A serine on a loop of the target, peptide methionine sulfoxide reductase from Flavobacteriaceae, meets both CDR1 and CDR2 of our starting nanobody. Every structure and binding effect discussed here is computed, and nothing has been measured.

The target sequence: MMLPYLNSIPEGFCKGFYNKTPYRITKQIFNKGKSGKIFAEASDGSDFISLNYYITKRGFLLKPCEMASEKVVHFLRNITLCNETLSRENHLQK

The starting nanobody: QVQLVESGGGLVQPGRSLRLSCAASGYTISSRTLAWYRQAPGKQRELVASILIDGYLIYADSVKGRFTISRDNGKNTVYLQMNSLKPEDTAVYYCNVGGGRYWGQGTQVTVSS

Co-folded model of the target and the binder:
């Protein structure tokens, strides 16, 4: 269920919104796409998100970094990525 | 300077209630993620309850229906109402604001006969 939300986030840097708060989002991909790391930080310092994920033969594993899985899932389901900055081209946003 | 001061911990019998408070100074809690964590001896710190920046509430399964996180923005204070306390709730409880940015010193809660 969560894999489509993770796949919607481009590798590298992008911006998005959660509860009208801008977030800076970084995604790194490892092991030919079988694992990754996402870090998202609210621009006003109100919160941040940090997680690793793994795609294994037995299924998908979400490993938040010192935060509740429900917090990370809620964030991923409710973030809106910037259309003009979607993908790896957010520096072209003016 | 940011300070989070927890209070309300203590020794109580099973089935009793406690209310923890976390007063913030030098830092406004409105529009920020708020959380209570706890750590029992020999265990990793675990989330108890949180209010996310959009108001979404999270509770650990072990405390659902018994604990309530809340805030009073006017008093710049976060609360944890703990009802029907059990011995397994014994821990040091920590207030956390800003997603892990600021932590309180912790307050001991002991539930014992």
């Amino acid at each position: 269920m969560m894999l489509p939300y993770l796949n919607s986030i481009p590798e590298g840097f992008c911006k998005g919104f959660y509860n009208k708060t801008p977030y800076r989002i970084t995604k790194q991909i490892f092991n030919k796409g079988k694992s990754g790391k996402i870090f998202a930080e609210a621009s006003d310092g109100s919160d941040f998100i940090s997680l690793n994920y793994y795609i294994t033969k037995r299924g998908f594993l979400l490993k938040p970094c010192e935060m509740a899985s429900e917090k990370v899932v809620h964030f991923l389901r409710n973030i809106t990525l910037c259309n003009e900055t979607l993908s790896r081209e957010n520096h072209l946003q003016k | 300077q940011v300070q989070l001061v927890e209070s309300g911990g203590g020794l109580v019998q099973p089935g009793r209630s406690l209310r923890l408070s976390c007063a913030a100074s030098g830092y406004t809690i409105s529009s920020r993620t708020l959380a209570w964590y706890r750590q029992a001896p020999g265990k990793q710190r675990e989330l108890v309850a949180s209010i996310l920046i959009d108001g979404y509430l999270i509770y650990a399964d072990s405390v659902k229906g018994r604990f309530t996180i809340s805030r009073d923005n006017g008093k710049n204070t976060v609360y944890l109402q703990m009802n029907s306390l059990k011995p397994e709730d014994t821990a040091v409880y920590y207030c956390n604001v800003g997603g892990g940015r600021y932590w309180g010193q912790g307050t001991q809660v002991t539930v014992s006969s």

Numbering runs sequentially along each chain, without an antibody scheme. The serine is target Ser46. In the binder's CDR1, Arg32 rests against it, while Thr33 pairs with it backbone to backbone and hydrogen-bonds to target Asp47.

In CDR2, Ile53 and Asp54 lie against target Tyr18 and Asn19, and Leu52, Tyr56 and Ile58 cover the target's helical residues Glu70, Lys71 and His74. From CDR3, Arg101 forms a salt bridge with target Glu41. This design is our first running best, and all mutations are in the binder.

The predicted affinity conferred by tyrosine in place of Arg32 and arginine in place of Ile53 falls far below that of the running best. Both original residues touch target Ser46, and the mutant cannot be placed reliably. Crowding around that loop is plausible, but either mutation could be responsible.

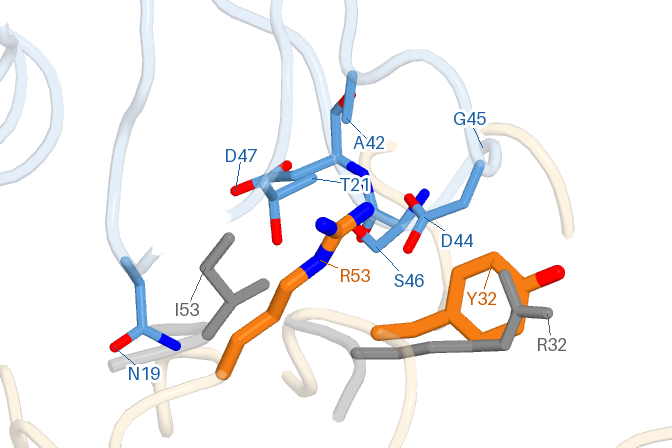
Arginine in place of Ile53 and tyrosine in place of Arg32, overlaid on the earlier pose, with old side chains gray, new ones orange and target residues, including Asn19, Ser46 and Asp47, blue. Dashes in these pictures mark polar contacts in a single prediction; the text follows the consensus of the predictions, so the two can differ.

If the binder takes on tryptophan in place of Ser31, proline in place of Leu57 and phenylalanine in place of Arg101, its engagement will likely be severely impaired. Ser31 and Leu57 only graze the target, whereas Arg101 offers target Glu41 a charge that phenylalanine lacks. No dependable complex emerges, so the lost salt bridge is only one candidate cause.

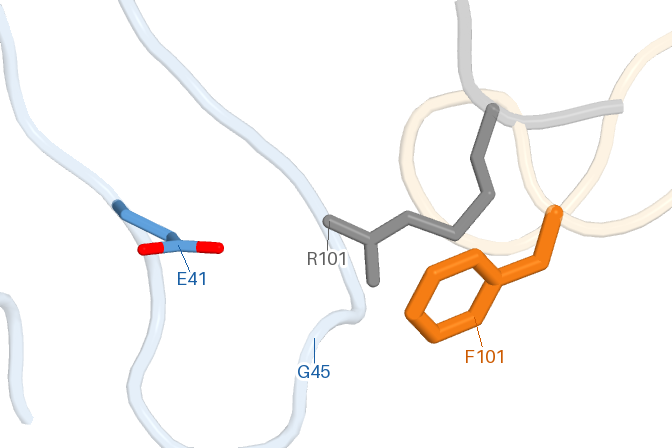
Phenylalanine in place of Arg101, with target Glu41 and Gly45.

For lysine in place of Arg32, serine in place of Ile53 and tyrosine in place of Ile58, the prediction is much weaker binding. The first two positions meet target Ser46, and the third leans on target Glu70 and Lys71. Loop and helix contacts are thus altered together, and the new geometry is uncertain.

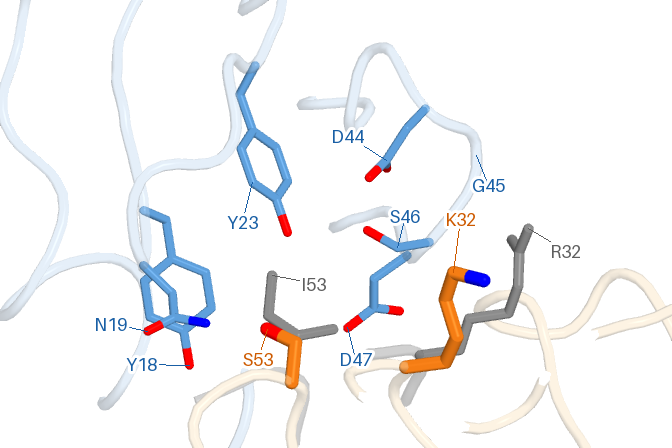
Serine in place of Ile53 and lysine in place of Arg32, overlaid on the earlier pose near target Tyr18, Tyr23 and Ser46.

The affinity expected from serine in place of Tyr27, tyrosine in place of Thr33 and tryptophan in place of Asp54 trails far behind that of the running best. Thr33 hydrogen-bonds to target Asp47, and Asp54 to target Tyr18 and His74. Large rings may not fit where these short polar groups sit, though there is no trustworthy pose to check.

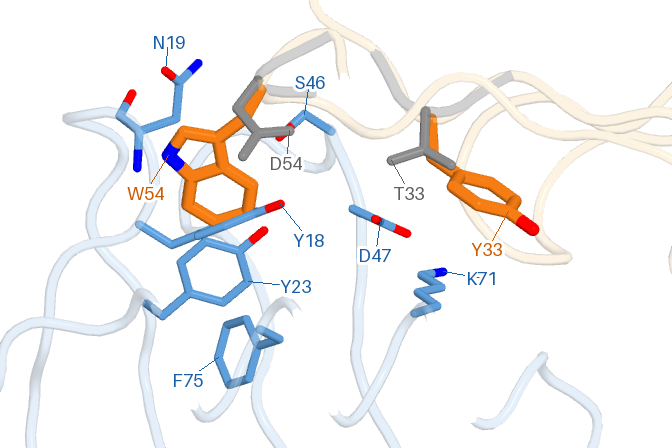
Tryptophan in place of Asp54 and tyrosine in place of Thr33, overlaid on the earlier pose near target Tyr18, Ser46 and Asp47.

With asparagine in place of Ile53, engagement will likely be enhanced. Isoleucine lies against target Tyr18, Asn19, Tyr23 and Ser46, with a backbone hydrogen bond to Asn19. Asparagine instead hydrogen-bonds to target Tyr23 and Ser46 and touches Asp47, while elsewhere binder Arg45 gains a salt bridge to target Glu66. We infer that a compact amide, able to both donate and accept hydrogen bonds, suits this hydroxyl-bearing patch. The mutant becomes the running best.

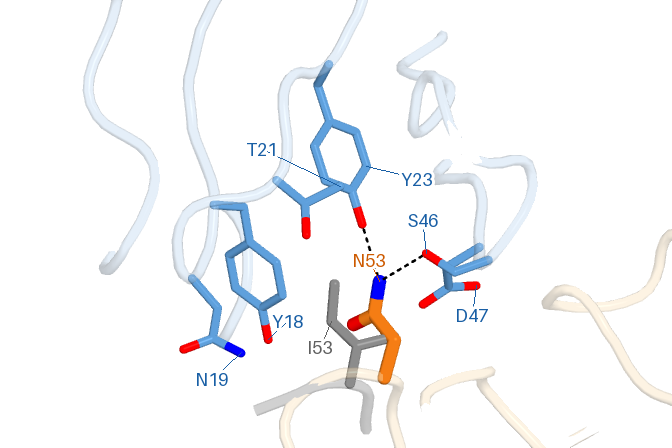
Asparagine in place of Ile53, with target Tyr23, Ser46 and Asp47.

For serine in place of Tyr27, serine in place of Asp54 and leucine in place of Gly100, computed binding improves. Glycine scarcely reaches target Phe48, but leucine settles against both Phe48 and Glu66. Binder Ser54 keeps the hydrogen bond to target Tyr18 and gives up the one to His74.

The target's Gly45 backbone loses a hydrogen bond from binder Tyr27 and gains one from Arg101. The links from binder Arg32 to target Asp44 and from binder Arg45 to target Glu66 also disappear. Leucine's added nonpolar contact may outweigh these losses, although its effect is not isolated. All three mutations are carried forward.

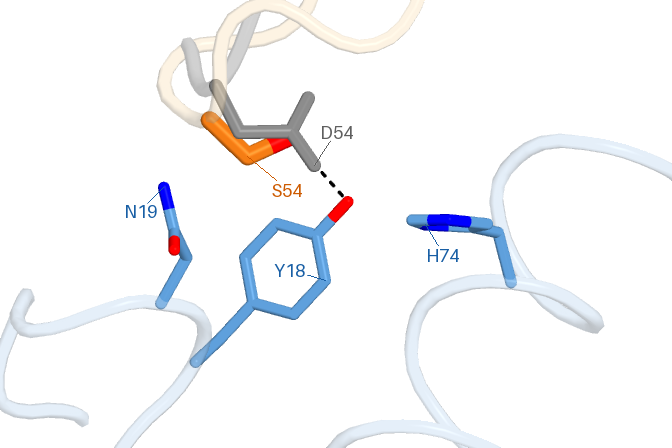
Serine in place of Asp54, with target Tyr18, Asn19 and His74.

The modelled affinity with aspartate in place of Tyr56 is far below that of the running best. Tyrosine hydrogen-bonds to target Glu70 and lies across Glu70 and His74, whereas the mutant finds no convincing pose. Aspartate probably costs twice, by removing the ring and by bringing negative charge near a glutamate.

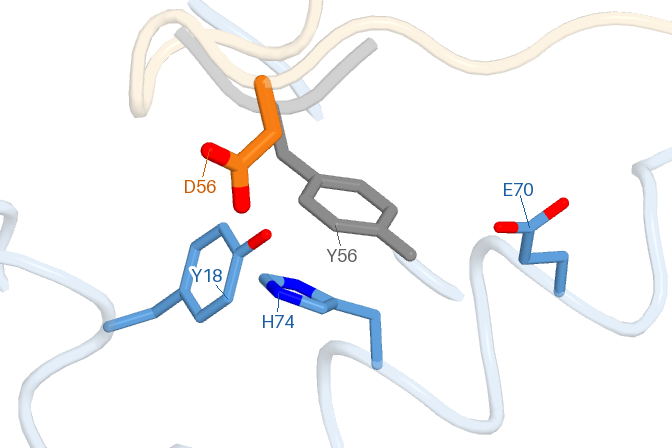
Aspartate in place of Tyr56, overlaid on the earlier pose near target Tyr18, Glu70 and His74.

If the binder takes on isoleucine in place of Asn53 and glycine in place of Leu100, engagement will likely be greatly impaired. These reversions remove the amide that bonds to target Tyr23 and Ser46 and the side chain that covers target Phe48. Placement becomes uncertain, suggesting that binder Ser27 and Ser54 cannot sustain the earlier gains alone.

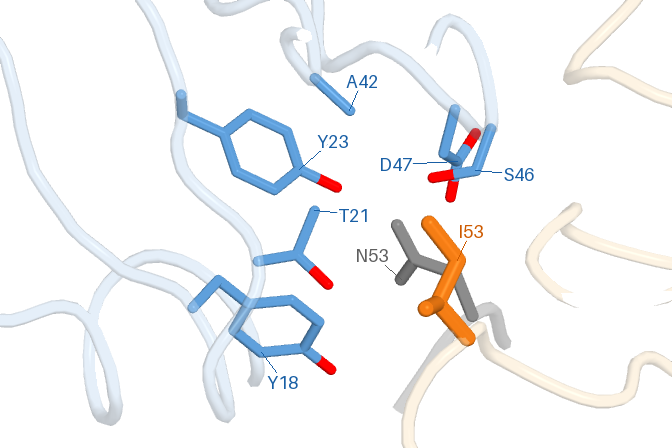
Isoleucine in place of Asn53, overlaid on the earlier pose near target Tyr18, Tyr23 and Ser46.

For lysine in place of Tyr59, predicted binding is essentially unchanged. Neither side chain at this CDR2 position keeps in contact with the target, which probably explains the tolerance. Binder Asn53 picks up some packing against target Ser46, but the mutation is not kept.

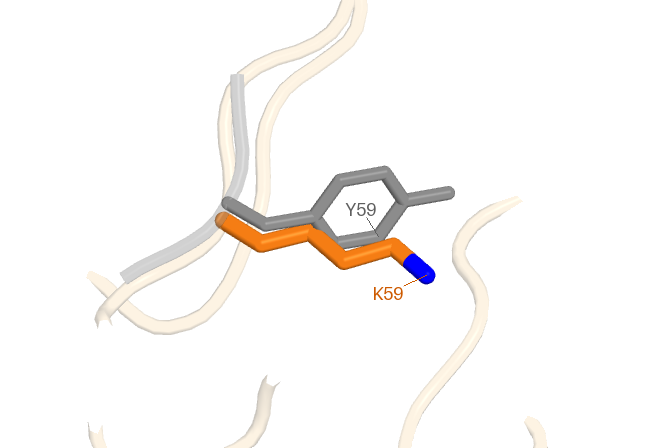
Lysine in place of Tyr59, with no target residue near enough to draw.

The affinity computed for alanine in place of Arg32, asparagine in place of Ile58 and lysine in place of Tyr59 trails that of the running best by a wide margin. No reliable pose results. Since Lys59 is tolerated alone, suspicion falls on the loss of Arg32 against target Ser46, of Ile58 against target Glu70 and Lys71, or both.

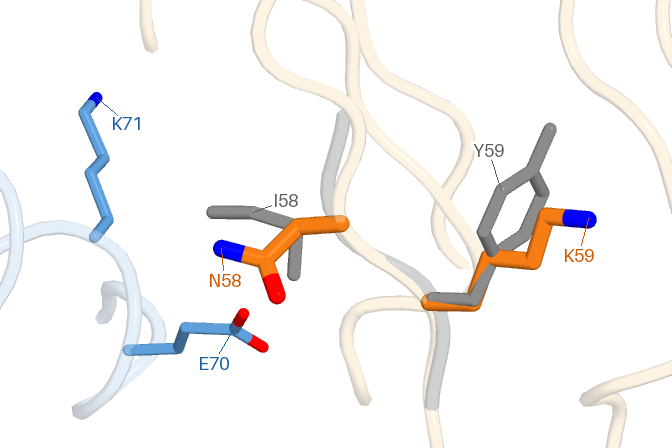
Asparagine in place of Ile58 and lysine in place of Tyr59, overlaid on the earlier pose near target Glu70 and Lys71.

With aspartate in place of Gly55 and alanine in place of Gly98, engagement will likely be enhanced. Position 55 has no lasting target contact before or after. Position 98 brushes target Ser46, Asp47 and Phe48, and now Gly45 too. These contacts do not explain the gain, though replacing flexible glycines might steady CDR2 and CDR3. Both mutations join the running best.

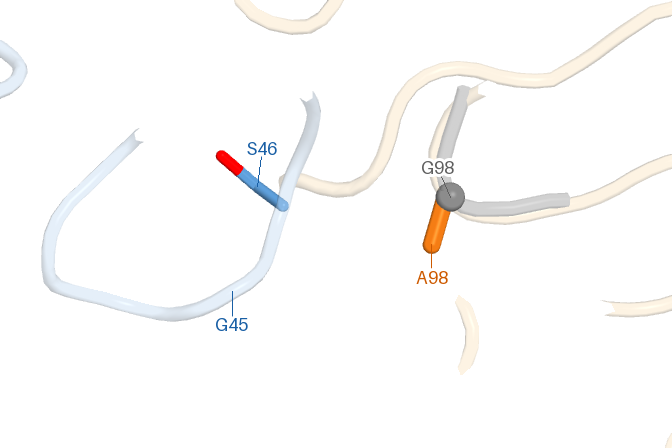
Alanine in place of Gly98, with target Gly45 and Ser46.

For tyrosine in place of Arg32, phenylalanine in place of Tyr56 and threonine in place of Ala98, we expect much weaker binding. Phenylalanine lacks the hydroxyl for bonding to target Glu70, and the other mutations change the shapes next to target Ser46. The complex is poorly defined, and we cannot separate these effects.

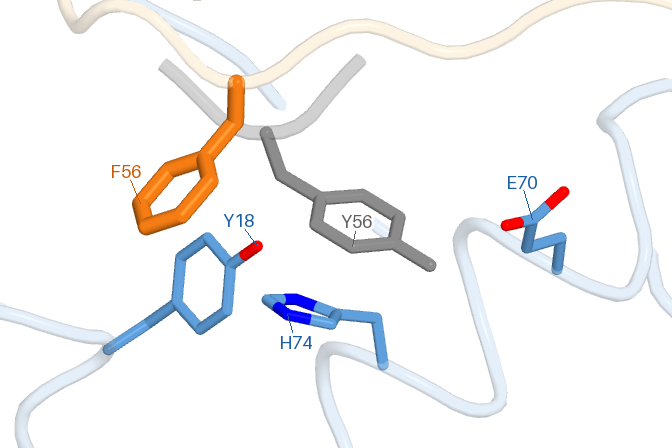
Phenylalanine in place of Tyr56, overlaid on the earlier pose near target Glu70 and His74.

The predicted affinity conferred by isoleucine in place of Arg32, valine in place of Leu52 and phenylalanine in place of Tyr56 falls far short of the running best's. The hydroxyl is again missing, and the shorter valine may not reach target Lys71 as leucine does. This mutant also lacks a credible pose, but Phe56 always arrives with a change at Arg32, so neither can be singled out.

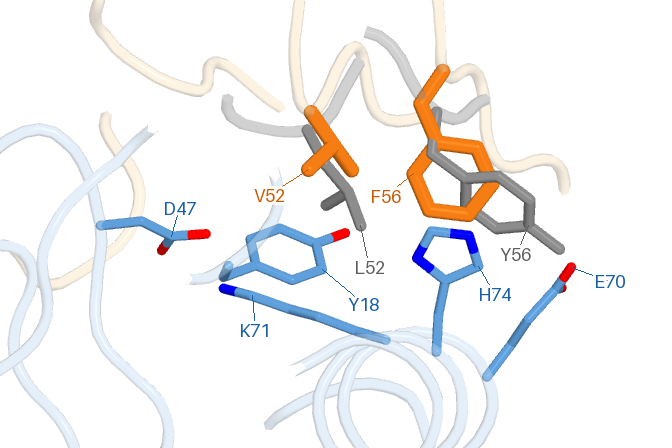
Phenylalanine in place of Tyr56 and valine in place of Leu52, overlaid on the earlier pose near target Glu70, Lys71 and His74.

If the binder takes on alanine in place of Ser54, glutamate in place of Leu57 and leucine in place of Arg101, engagement will likely be sharply impaired. Ala54 still touches target Tyr18 and Asn19 but loses the hydrogen bond to Tyr18. Glu57, like leucine, only skims target Glu70. Leu101 gives up both the salt bridge to target Glu41 and the bond to the Gly45 backbone, and neighbouring Leu100 leaves target Phe48 and Glu66. A loosened CDR3 is a plausible cause, although the CDR2 mutations may contribute.

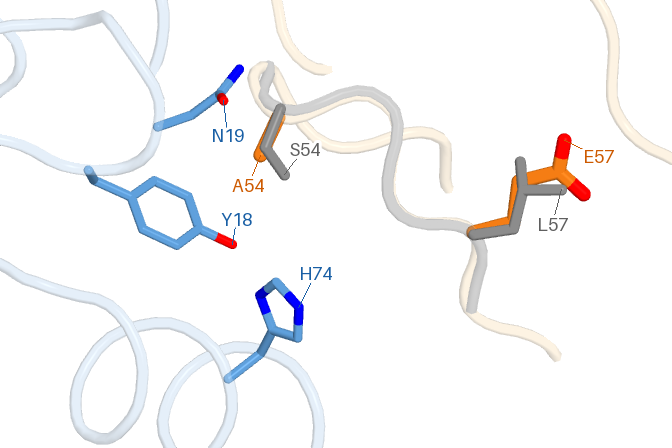
Alanine in place of Ser54 and glutamate in place of Leu57, with target Tyr18, Asn19 and His74.

For phenylalanine in place of Asn53 and tyrosine in place of Ser54, modelled binding is greatly weakened. The original pair hydrogen-bonds to target Tyr18, Tyr23 and Ser46, while the mutant has no clear seat on the target. Aromatic rings probably overfill this space and disrupt its polar network.

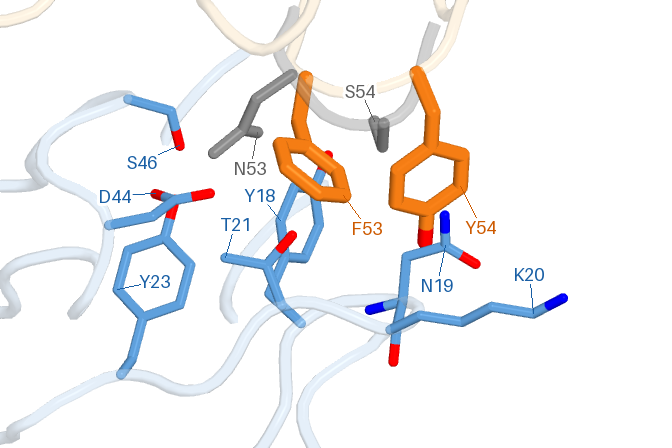
Phenylalanine in place of Asn53 and tyrosine in place of Ser54, overlaid on the earlier pose near target Tyr18, Asn19 and Tyr23.

The affinity expected with glycine in place of Ser54 and serine in place of Tyr56 lies far below that of the running best. Glycine has no hydroxyl to offer target Tyr18, and serine is probably too short to span target Glu70 and His74. The mutant's placement is unresolved.

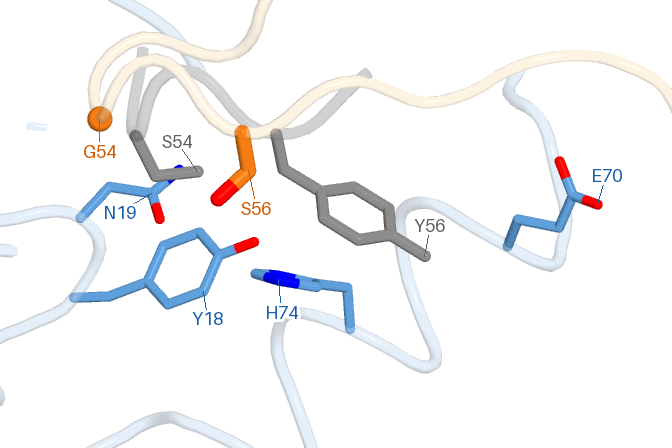
Serine in place of Tyr56 and glycine in place of Ser54, with target Tyr18, Asn19, Glu70 and His74.

With arginine in place of Asn53 and leucine in place of Ala98, engagement will likely suffer heavily. Both positions border target Ser46, and both side chains grow. No firm pose emerges, but arginine seems too long to reproduce the amide's bonds to target Tyr23 and Ser46, and leucine may add crowding.

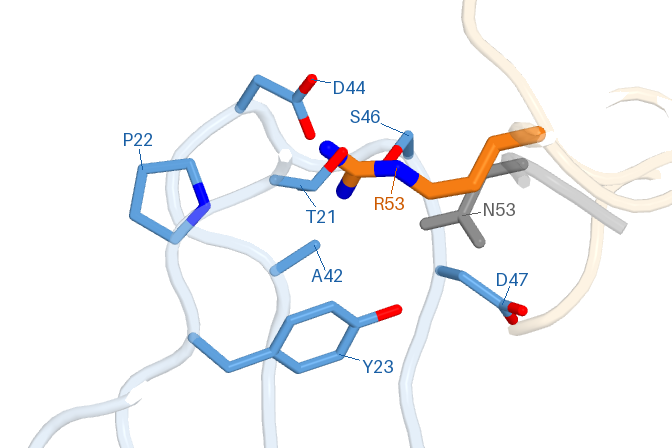
Arginine in place of Asn53, overlaid on the earlier pose near target Tyr23, Ser46 and Asp47.

For aspartate in place of both Leu52 and Ile58, the prediction is far weaker binding. The original side chains rest on target Lys71, with Ile58 also on Glu70, and the mutant cannot be positioned with confidence. A nearby lysine need not favor an acid: here the aspartates remove nonpolar surface and may be repelled by target Glu70 and Asp47.

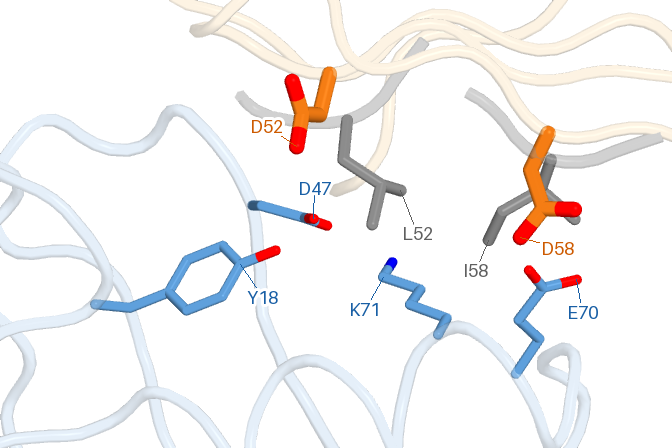
Aspartate in place of Ile58 and Leu52, overlaid on the earlier pose near target Asp47, Glu70 and Lys71.

The computed affinity conferred by alanine in place of Ser31 roughly equals that of the running best. Either residue makes only glancing contact with target Ser46, so this CDR1 hydroxyl appears dispensable. The mutation is not kept.

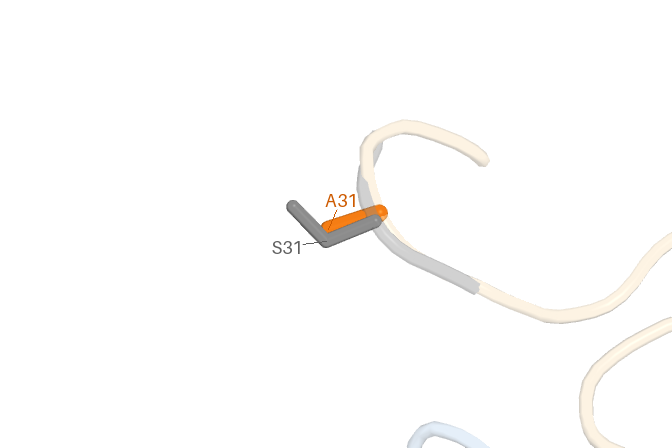
Alanine in place of Ser31, with no target residue near enough to draw.

The best design overall carries Ser27, Asn53, Ser54, Asp55, Ala98 and Leu100, and it is predicted to bind far better than the starting nanobody.

Its sequence: QVQLVESGGGLVQPGRSLRLSCAASGSTISSRTLAWYRQAPGKQRELVASILNSDYLIYADSVKGRFTISRDNGKNTVYLQMNSLKPEDTAVYYCNVAGLRYWGQGTQVTVSS

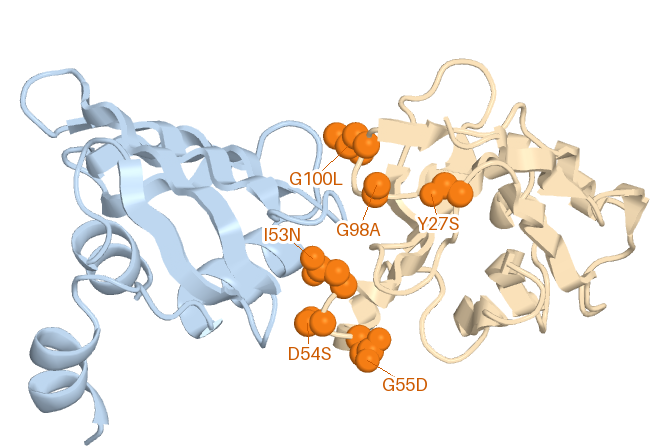
The final complex, with the target pale blue, the binder pale orange and the side chains that differ from the start as orange spheres.

What, then, does this target want? Around target Tyr18, Tyr23 and Ser46, the predictions favor compact hydrogen-bonding side chains, with asparagine at binder position 53 and serine or aspartate at 54. Asn53 is the only gain isolated by a single mutation. Along the target's Ser46 and Asp47, the favored binder keeps the packing of Arg32, the hydrogen bonds of Thr33 and a backbone hydrogen bond from Gly99.

Against the target's helix, the predictions favor tyrosine at binder position 56, flanked by the aliphatic Leu52 and Ile58. In CDR3 they favor leucine at 100, against target Phe48 and Glu66, and arginine at 101, paired with target Glu41. Binder Asp55 and Ala98 help when introduced together, for reasons that remain unclear, while positions 31 and 59 tolerate the substitutions tried alone.

The predictions argue against acids facing the helix at binder positions 52, 56 and 58, bulky residues at 33, 53, 54 and 98, and replacement of Arg32 or Arg101. Apart from aspartate at 56, these warnings rest on combined mutations, so they are less certain for any one position.